# Designing a minibinder for a fly MD-2-related protein

How can a small helical protein grip a surface that mixes greasy side chains with charged and polar ones? Burying hydrocarbon is favorable, but polar groups stripped of water need new partners. The target here is an MD-2-related lipid-recognition domain-containing protein from Muscinae flies.

Target sequence: MFVNASWTDNRPDFIVNMTFSDQGSIYSETTVVREIAFPIAKFLITQKELGAKPLTLYNISARLCDISAVFNKVPLIKQAYLAATKQSNLSFDCPLKPGFYTMRNLKISSRNPVWGIMNRPKVSYTIMGGMYEEVIGKSNITLTTYAFTMKVIKKTCRD

Starting binder, 64 residues: SKELEAKVSAKYEKFLEDIDEYTEEDGLTKKEWLEMLDQAKNLTKGFEQDNRVFSLAYEDVKAQ

Predicted starting complex, target first:
Amino acid sequence: MFVNASWTDNRPDFIVNMTFSDQGSIYSETTVVREIAFPIAKFLITQKELGAKPLTLYNISARLCDISAVFNKVPLIKQAYLAATKQSNLSFDCPLKPGFYTMRNLKISSRNPVWGIMNRPKVSYTIMGGMYEEVIGKSNITLTTYAFTMKVIKKTCRD
Amino acid sequence: SKELEAKVSAKYEKFLEDIDEYTEEDGLTKKEWLEMLDQAKNLTKGFEQDNRVFSLAYEDVKAQ
Repeated sequence: MFVNASWTDNRPDFIVNMTFSDQGSIYSETTVVREIAFPIAKFLITQKELGAKPLTLYNISARLCDISAVFNKVPLIKQAYLAATKQSNLSFDCPLKPGFYTMRNLKISSRNPVWGIMNRPKVSYTIMGGMYEEVIGKSNITLTTYAFTMKVIKKTCRD
Repeated sequence: SKELEAKVSAKYEKFLEDIDEYTEEDGLTKKEWLEMLDQAKNLTKGFEQDNRVFSLAYEDVKAQ
């Protein structure tokens, strides 16, 4: 279950639309209007147990063209990454060329049995990240950000 | 409760039974699975049953 899902973009040059399904999958569309010469990707996962301080599991910042190598070294998220790339035309290149990019059916917890066991009622996981353009001699330009939390929900089911 | 424990135990047994299949299907190496299991153990220290499952899975993968 996704809660507190939010994202930003940088229109008109970088347009993002995201859909979070009731079944815990993510669909996204990204329109890149101009070439992004030095794209930087960031990815942060934290774990929050009831009554405890948040714990950072992963804090990754890398050039877009290096991100696949970084994710290959992070087994807990590698399965989700591989699944996302199978049903997408995502480009992990520097520079990032103009185009329309989609990612379908990304499920973070249901494909990895370790995540499935770790995802319990007293524990939630917050995923935050974004993409930025590095500009020589200046502050980075924010292209997109995203944040969402995964929780086990208590079902008040009739059945 | 007893029903919840039985369901959790069945999930752990299925995980242990399927671990080789997950390794091949998901493109993870044995080393990567061992690292993931060790991380999961550390993250589940307060949840003894989960910690035990990941410990058993770790030893099973290591023995292969």

All structures and outcomes here are computed, so experiments might show different effects on binding. Each trial alters the baseline, the best design so far, and every change is to the binder.

## Trial 1

Problem: The starting binder has no reliable placement on the target, so its contacts are unknown. What does Glu35Met, in helix 2, do?

Solution: It is predicted to weaken binding. The placement stays uncertain, leaving no contacts to explain why.

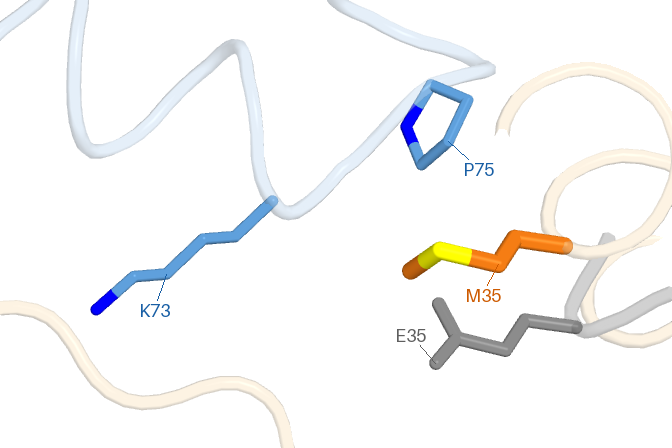
Glu35Met with target Lys73 and Pro75; close-ups show old side chains in gray, new in orange and target residues in blue. The close-ups each come from a single predicted structure, whose polar contacts are dashed; the text counts only contacts that most of the models share.

## Trial 2

Problem: How does Gln39Leu, replacing an amide with hydrocarbon in helix 2, fare?

Solution: The complex is predicted to be destabilized. Neither version docks convincingly, so the cause is unclear.

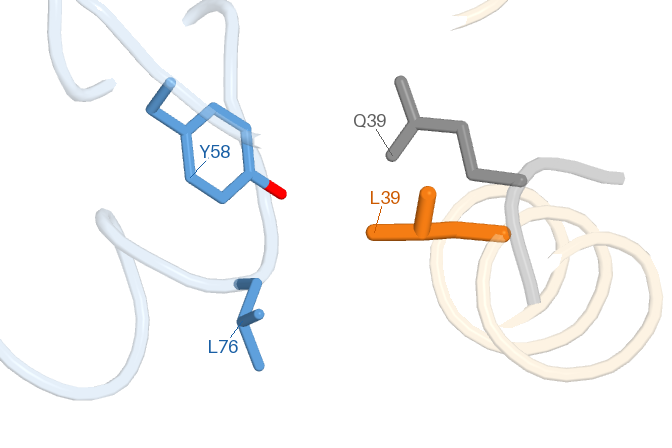
Gln39Leu with target Tyr58 and Leu76.

## Trial 3

Problem: Leu28Trp/Met36Trp puts large rings in a loop and in helix 2. What follows?

Solution: Weaker binding is predicted. The binder still has no settled position, and neither change can be singled out.

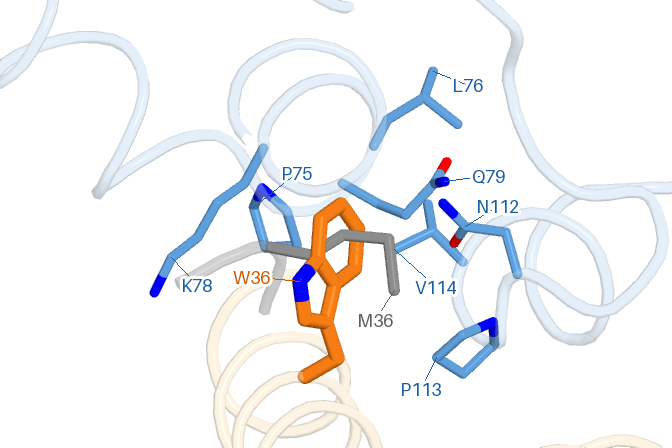
Met36Trp with target Pro75, Leu76 and Pro113, the old binder overlaid on the new pose.

## Trial 4

Problem: Phe47Arg trades an aromatic ring for a positive charge in a loop. What is the effect?

Solution: This is predicted to strengthen binding and becomes the baseline. The binder now docks in a defined way. Its Arg47 forms a salt bridge with target Glu49, hydrogen-bonds to target Gln47 and the Lys53 backbone, and rests against Leu55. These polar bonds, impossible for a phenyl ring, probably outweigh repulsion from nearby target Arg120.

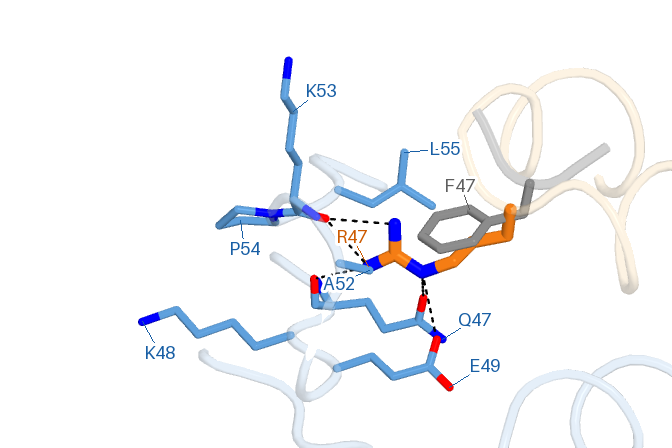
Phe47Arg with target Gln47, Glu49, Lys53 and Leu55, the old binder overlaid on the new pose.

## Trial 5

Problem: Binder Glu35 grazes target Pro75, while Phe54 in helix 3 covers target Val114, Ile117 and Met118. What does Glu35Ile/Phe54Lys do?

Solution: The pair is predicted to destabilize the complex, and the docking becomes uncertain. A charge on that greasy patch is a plausible cause, though Ile35 may contribute.

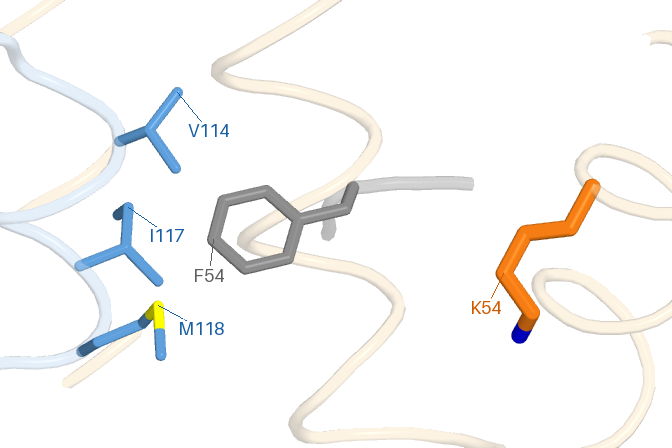
Phe54Lys with target Val114, Ile117 and Met118, the variant overlaid on the earlier pose.

## Trial 6

Problem: Binder Gln39 hydrogen-bonds to target Tyr58 and the Leu76 backbone, and lies against Val74 and Pro75. How does Gln39Arg fare?

Solution: Binding is predicted to weaken, with no dependable placement. Arginine is longer and its side chain only donates hydrogen bonds, so it may not fit these partners.

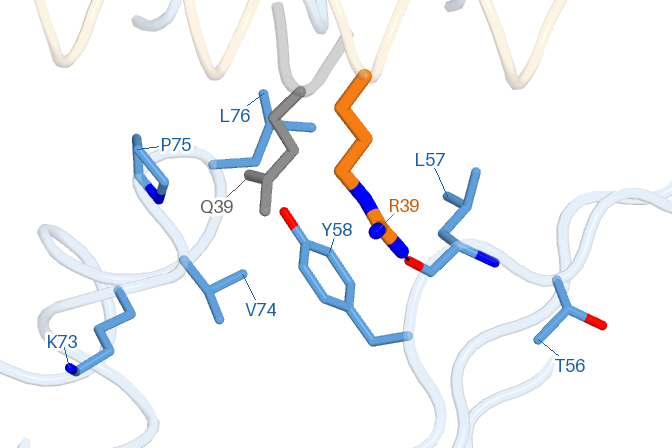
Gln39Arg with target Tyr58, Val74, Pro75 and Leu76.

## Trial 7

Problem: Binder Ala40, in helix 2, brushes target Leu76 and Val114. What comes of Ala40Val?

Solution: Predicted binding is essentially unchanged, and the baseline stays. Val40 meets Val114 more fully and binder Glu32 pairs with target Lys78, but Gln39 loses close contact with Tyr58, Val74 and Pro75. Gains and losses seem to cancel.

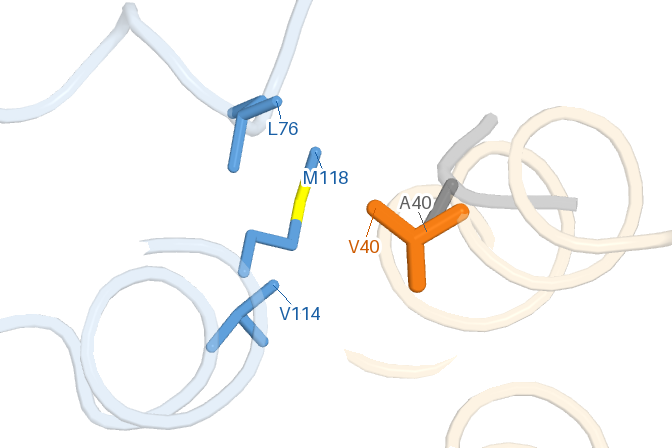
Ala40Val with target Leu76, Val114 and Met118.

## Trial 8

Problem: Binder Leu28 skims target Gln79, and Gln39 bonds to target Tyr58 and the Leu76 backbone. What does Leu28Val/Gln39Glu do?

Solution: It is predicted to stabilize the complex greatly, and both changes are carried forward. Val28 makes no lasting contact, Glu39 keeps the glutamine's partners, and binder Met36 shifts from target Val114 to Pro75. A carboxylate may accept those hydrogen bonds more strongly, but the contacts alone do not explain so large a gain or apportion it.

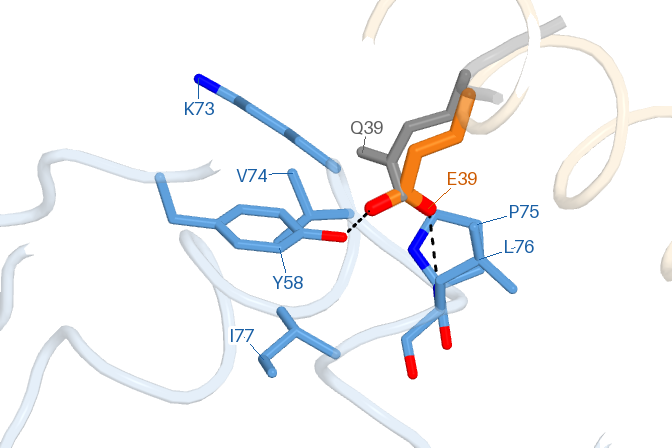
Gln39Glu with target Tyr58, Val74, Pro75 and Leu76.

## Trial 9

Problem: In helix 1, binder Lys11 sits near the like charge of target Arg120. Tyr22 hydrogen-bonds to target Gln79 and lies along Arg111, Asn112 and Pro113. How does Lys11Phe/Tyr22Gln fare?

Solution: The prediction is weaker binding. Phe11 only grazes Ile117, and Gln22 loses the hydrogen bond and most of the ring's contact. Those losses probably exceed any relief from repulsion.

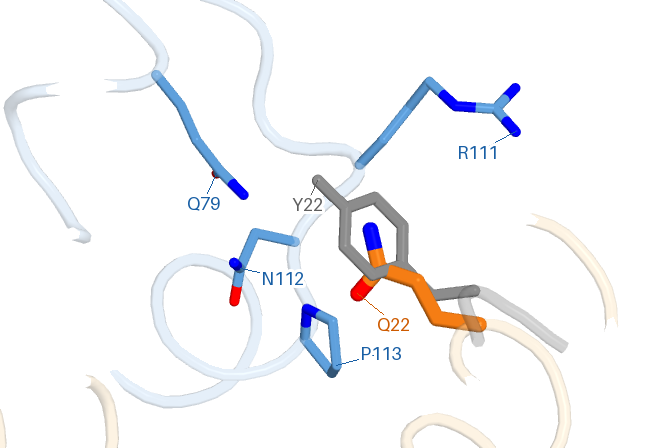
Tyr22Gln with target Gln79, Arg111, Asn112 and Pro113.

## Trial 10

Problem: Binder Asp18, in helix 1, rests on target Pro113. What happens with Asp18Val?

Solution: Destabilization is predicted. Valine still meets Pro113, but binder Tyr22 loses its bond to target Gln79. The branched side chain may disturb how the helix sits.

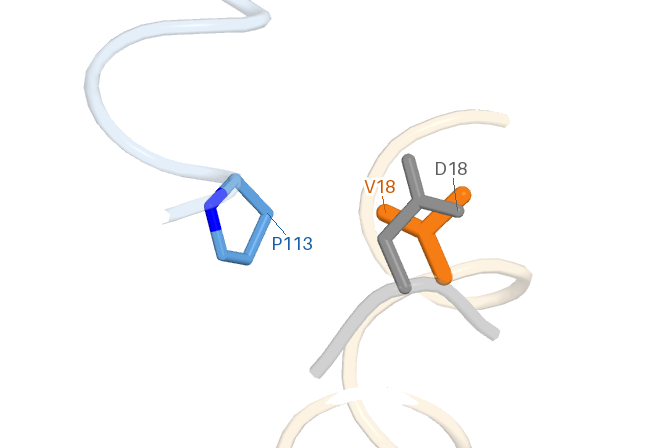
Asp18Val with target Pro113.

## Trial 11

Problem: Binder Glu39 bonds to target Tyr58 and Leu76, and Arg47 to target Gln47, Glu49 and Lys53. What does Glu39Gln/Arg47Leu do?

Solution: It is predicted to weaken binding sharply, and the docking loses definition. Leucine cannot make arginine's polar bonds, a likely cause, although the return to Gln39 may also cost.

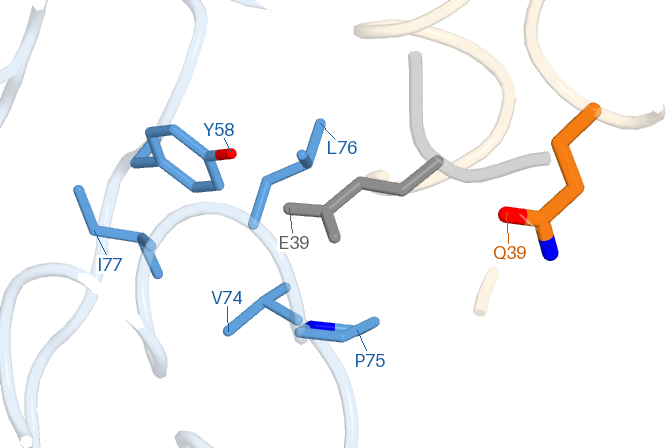
Glu39Gln with target Tyr58 and Val74 to Ile77, the variant overlaid on the earlier pose.

## Trial 12

Problem: Binder Phe54 covers target Val114, Ile117 and Met118. What is the effect of adding a hydroxyl with Phe54Tyr?

Solution: Predicted stability stays about level, so Phe54 remains. Tyrosine covers the same patch and bonds to the Val114 backbone. Other contacts shift, and binder Glu25 loses its salt bridge with target Arg111, perhaps offsetting the gain.

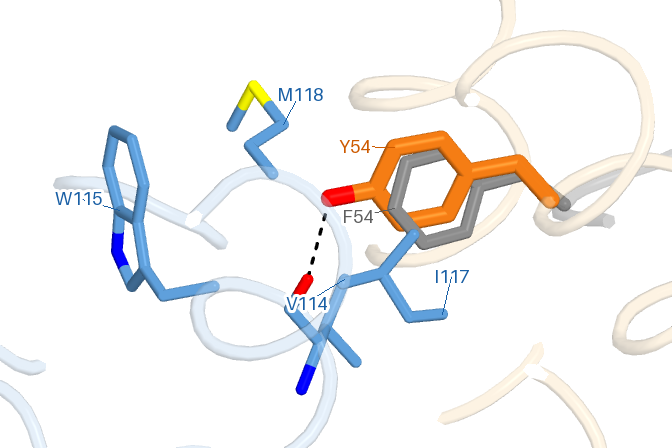
Phe54Tyr with target Val114, Ile117 and Met118.

## Trial 13

Problem: Binder Glu39 hydrogen-bonds to target Tyr58 and the Leu76 backbone. How does Glu39Arg fare?

Solution: A large destabilization is predicted, with no trustworthy placement. Together with trial 6, this suggests the spot needs a compact hydrogen-bond acceptor.

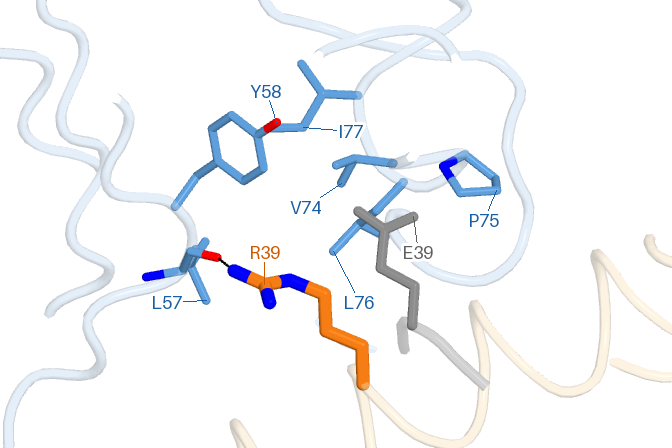
Glu39Arg with target Tyr58 and Val74 to Ile77.

## Trial 14

Problem: Binder Glu25, in helix 1, forms a salt bridge with target Arg111. What follows from Glu25Lys?

Solution: Binding is predicted to be much weaker, and the binder's position becomes uncertain. Attraction to Arg111 has presumably turned into repulsion.

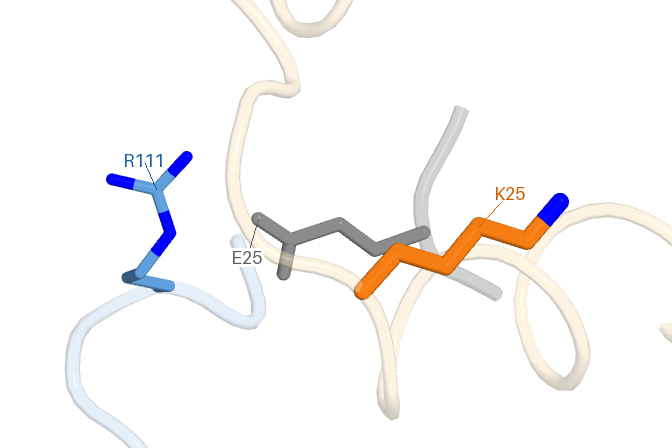
Glu25Lys with target Arg111.

## Trial 15

Problem: Binder Asp26, in helix 1, has no lasting target contact, and Glu35 grazes target Pro75. What does Asp26Glu/Glu35Met do?

Solution: The pair is predicted to stabilize the complex and joins the baseline. The longer Glu26 reaches target Arg111 for a second salt bridge, Met35 settles against Pro75, and Glu39 adds a bond to the Ile77 backbone. Either change could be responsible. Glu35Met alone scored below the start in trial 1, so any benefit from it probably depends on context.

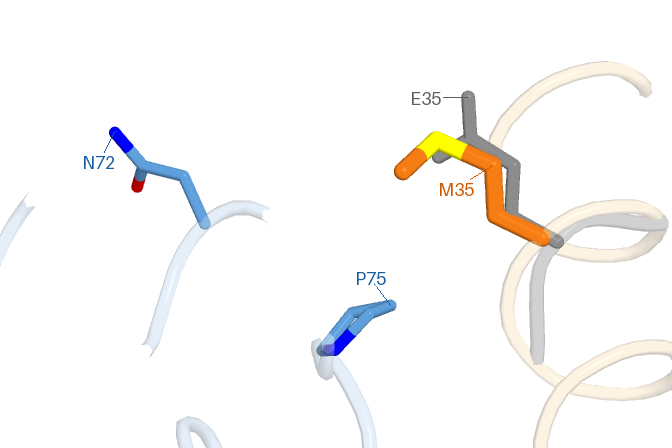
Glu35Met with target Asn72 and Pro75.

## Trial 16

Problem: Binder Glu25 pairs with target Arg111, and Met35 lies against target Pro75. How does Glu25Trp/Met35Val fare?

Solution: It is predicted to destabilize the complex severely. Val35 still meets Pro75, but Trp25 finds no steady partner. Both salt bridges to Arg111 vanish, as does the bond from Glu39 to Ile77. Losing the charge pairs is the likeliest cause, though neither change is isolated.

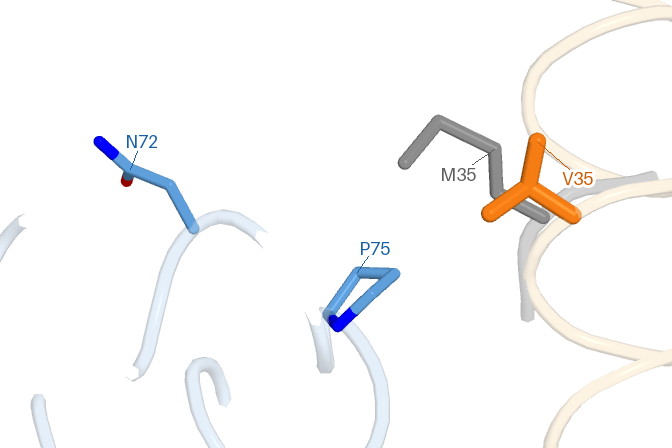
Met35Val with target Asn72 and Pro75.

## Trial 17

Problem: In helix 2, binder Leu37 brushes target Val114, and Thr44 contacts target Met118. What comes of Leu37Met/Thr44Leu?

Solution: Weaker binding is predicted. Both new residues keep the old contacts, but binder Arg47 loses hold of target Leu55 and the Lys53 backbone. Extra bulk at position 44 may nudge that loop away.

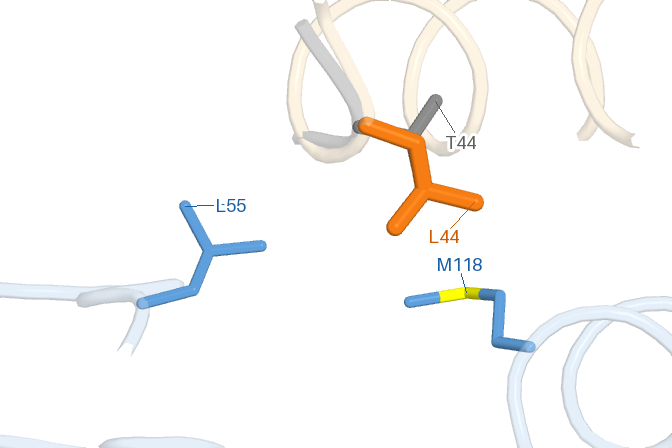
Thr44Leu with target Leu55 and Met118.

## Trial 18

Problem: Binder Phe15, in helix 1, covers target Pro113, Val114 and Ile117. Glu39 bonds to target Tyr58 and the backbone of Leu76 and Ile77. What does Phe15Asp/Glu39His do?

Solution: The pair is predicted to weaken binding greatly, leaving no clear docking. A charge now faces a greasy patch and a ring replaces the carboxylate; either could be costly.

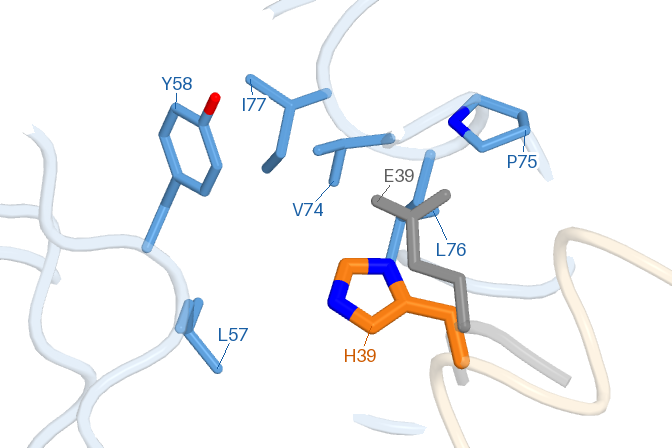
Glu39His with target Tyr58, Leu76 and Ile77.

## What this target wants

The best design comes from trial 15 and carries Asp26Glu/Leu28Val/Glu35Met/Gln39Glu/Phe47Arg. It is predicted to bind far more strongly than the start, with a confidently modelled interface.

Final binder: SKELEAKVSAKYEKFLEDIDEYTEEEGVTKKEWLMMLDEAKNLTKGREQDNRVFSLAYEDVKAQ

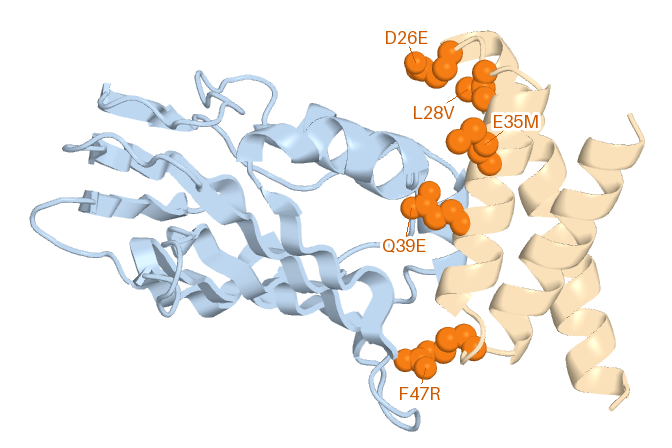
The final complex, with the target pale blue, the binder pale orange and side chains that differ from the start as orange spheres.

The predictions favor three polar anchors on the binder: Arg47 for target Gln47, Glu49 and Lys53; Glu39 for target Tyr58 and the Leu76 and Ile77 backbone; and glutamates at 25 and 26 for target Arg111.

Between them, the models favor nonpolar cover. Binder Phe15 and Phe54 (or tyrosine at 54) span the patch from target Pro113 to Met118, while Met35 and Met36 meet Pro75. Binder Tyr22 supplies both a ring and a hydrogen bond to target Gln79.

The predictions argue against positive charge at binder positions 25 and 39 and, less directly, against charge at 15 or 54. Added hydrocarbon at 18, 40 or 44 brings no predicted gain, and each such variant disturbs a neighboring residue's contacts.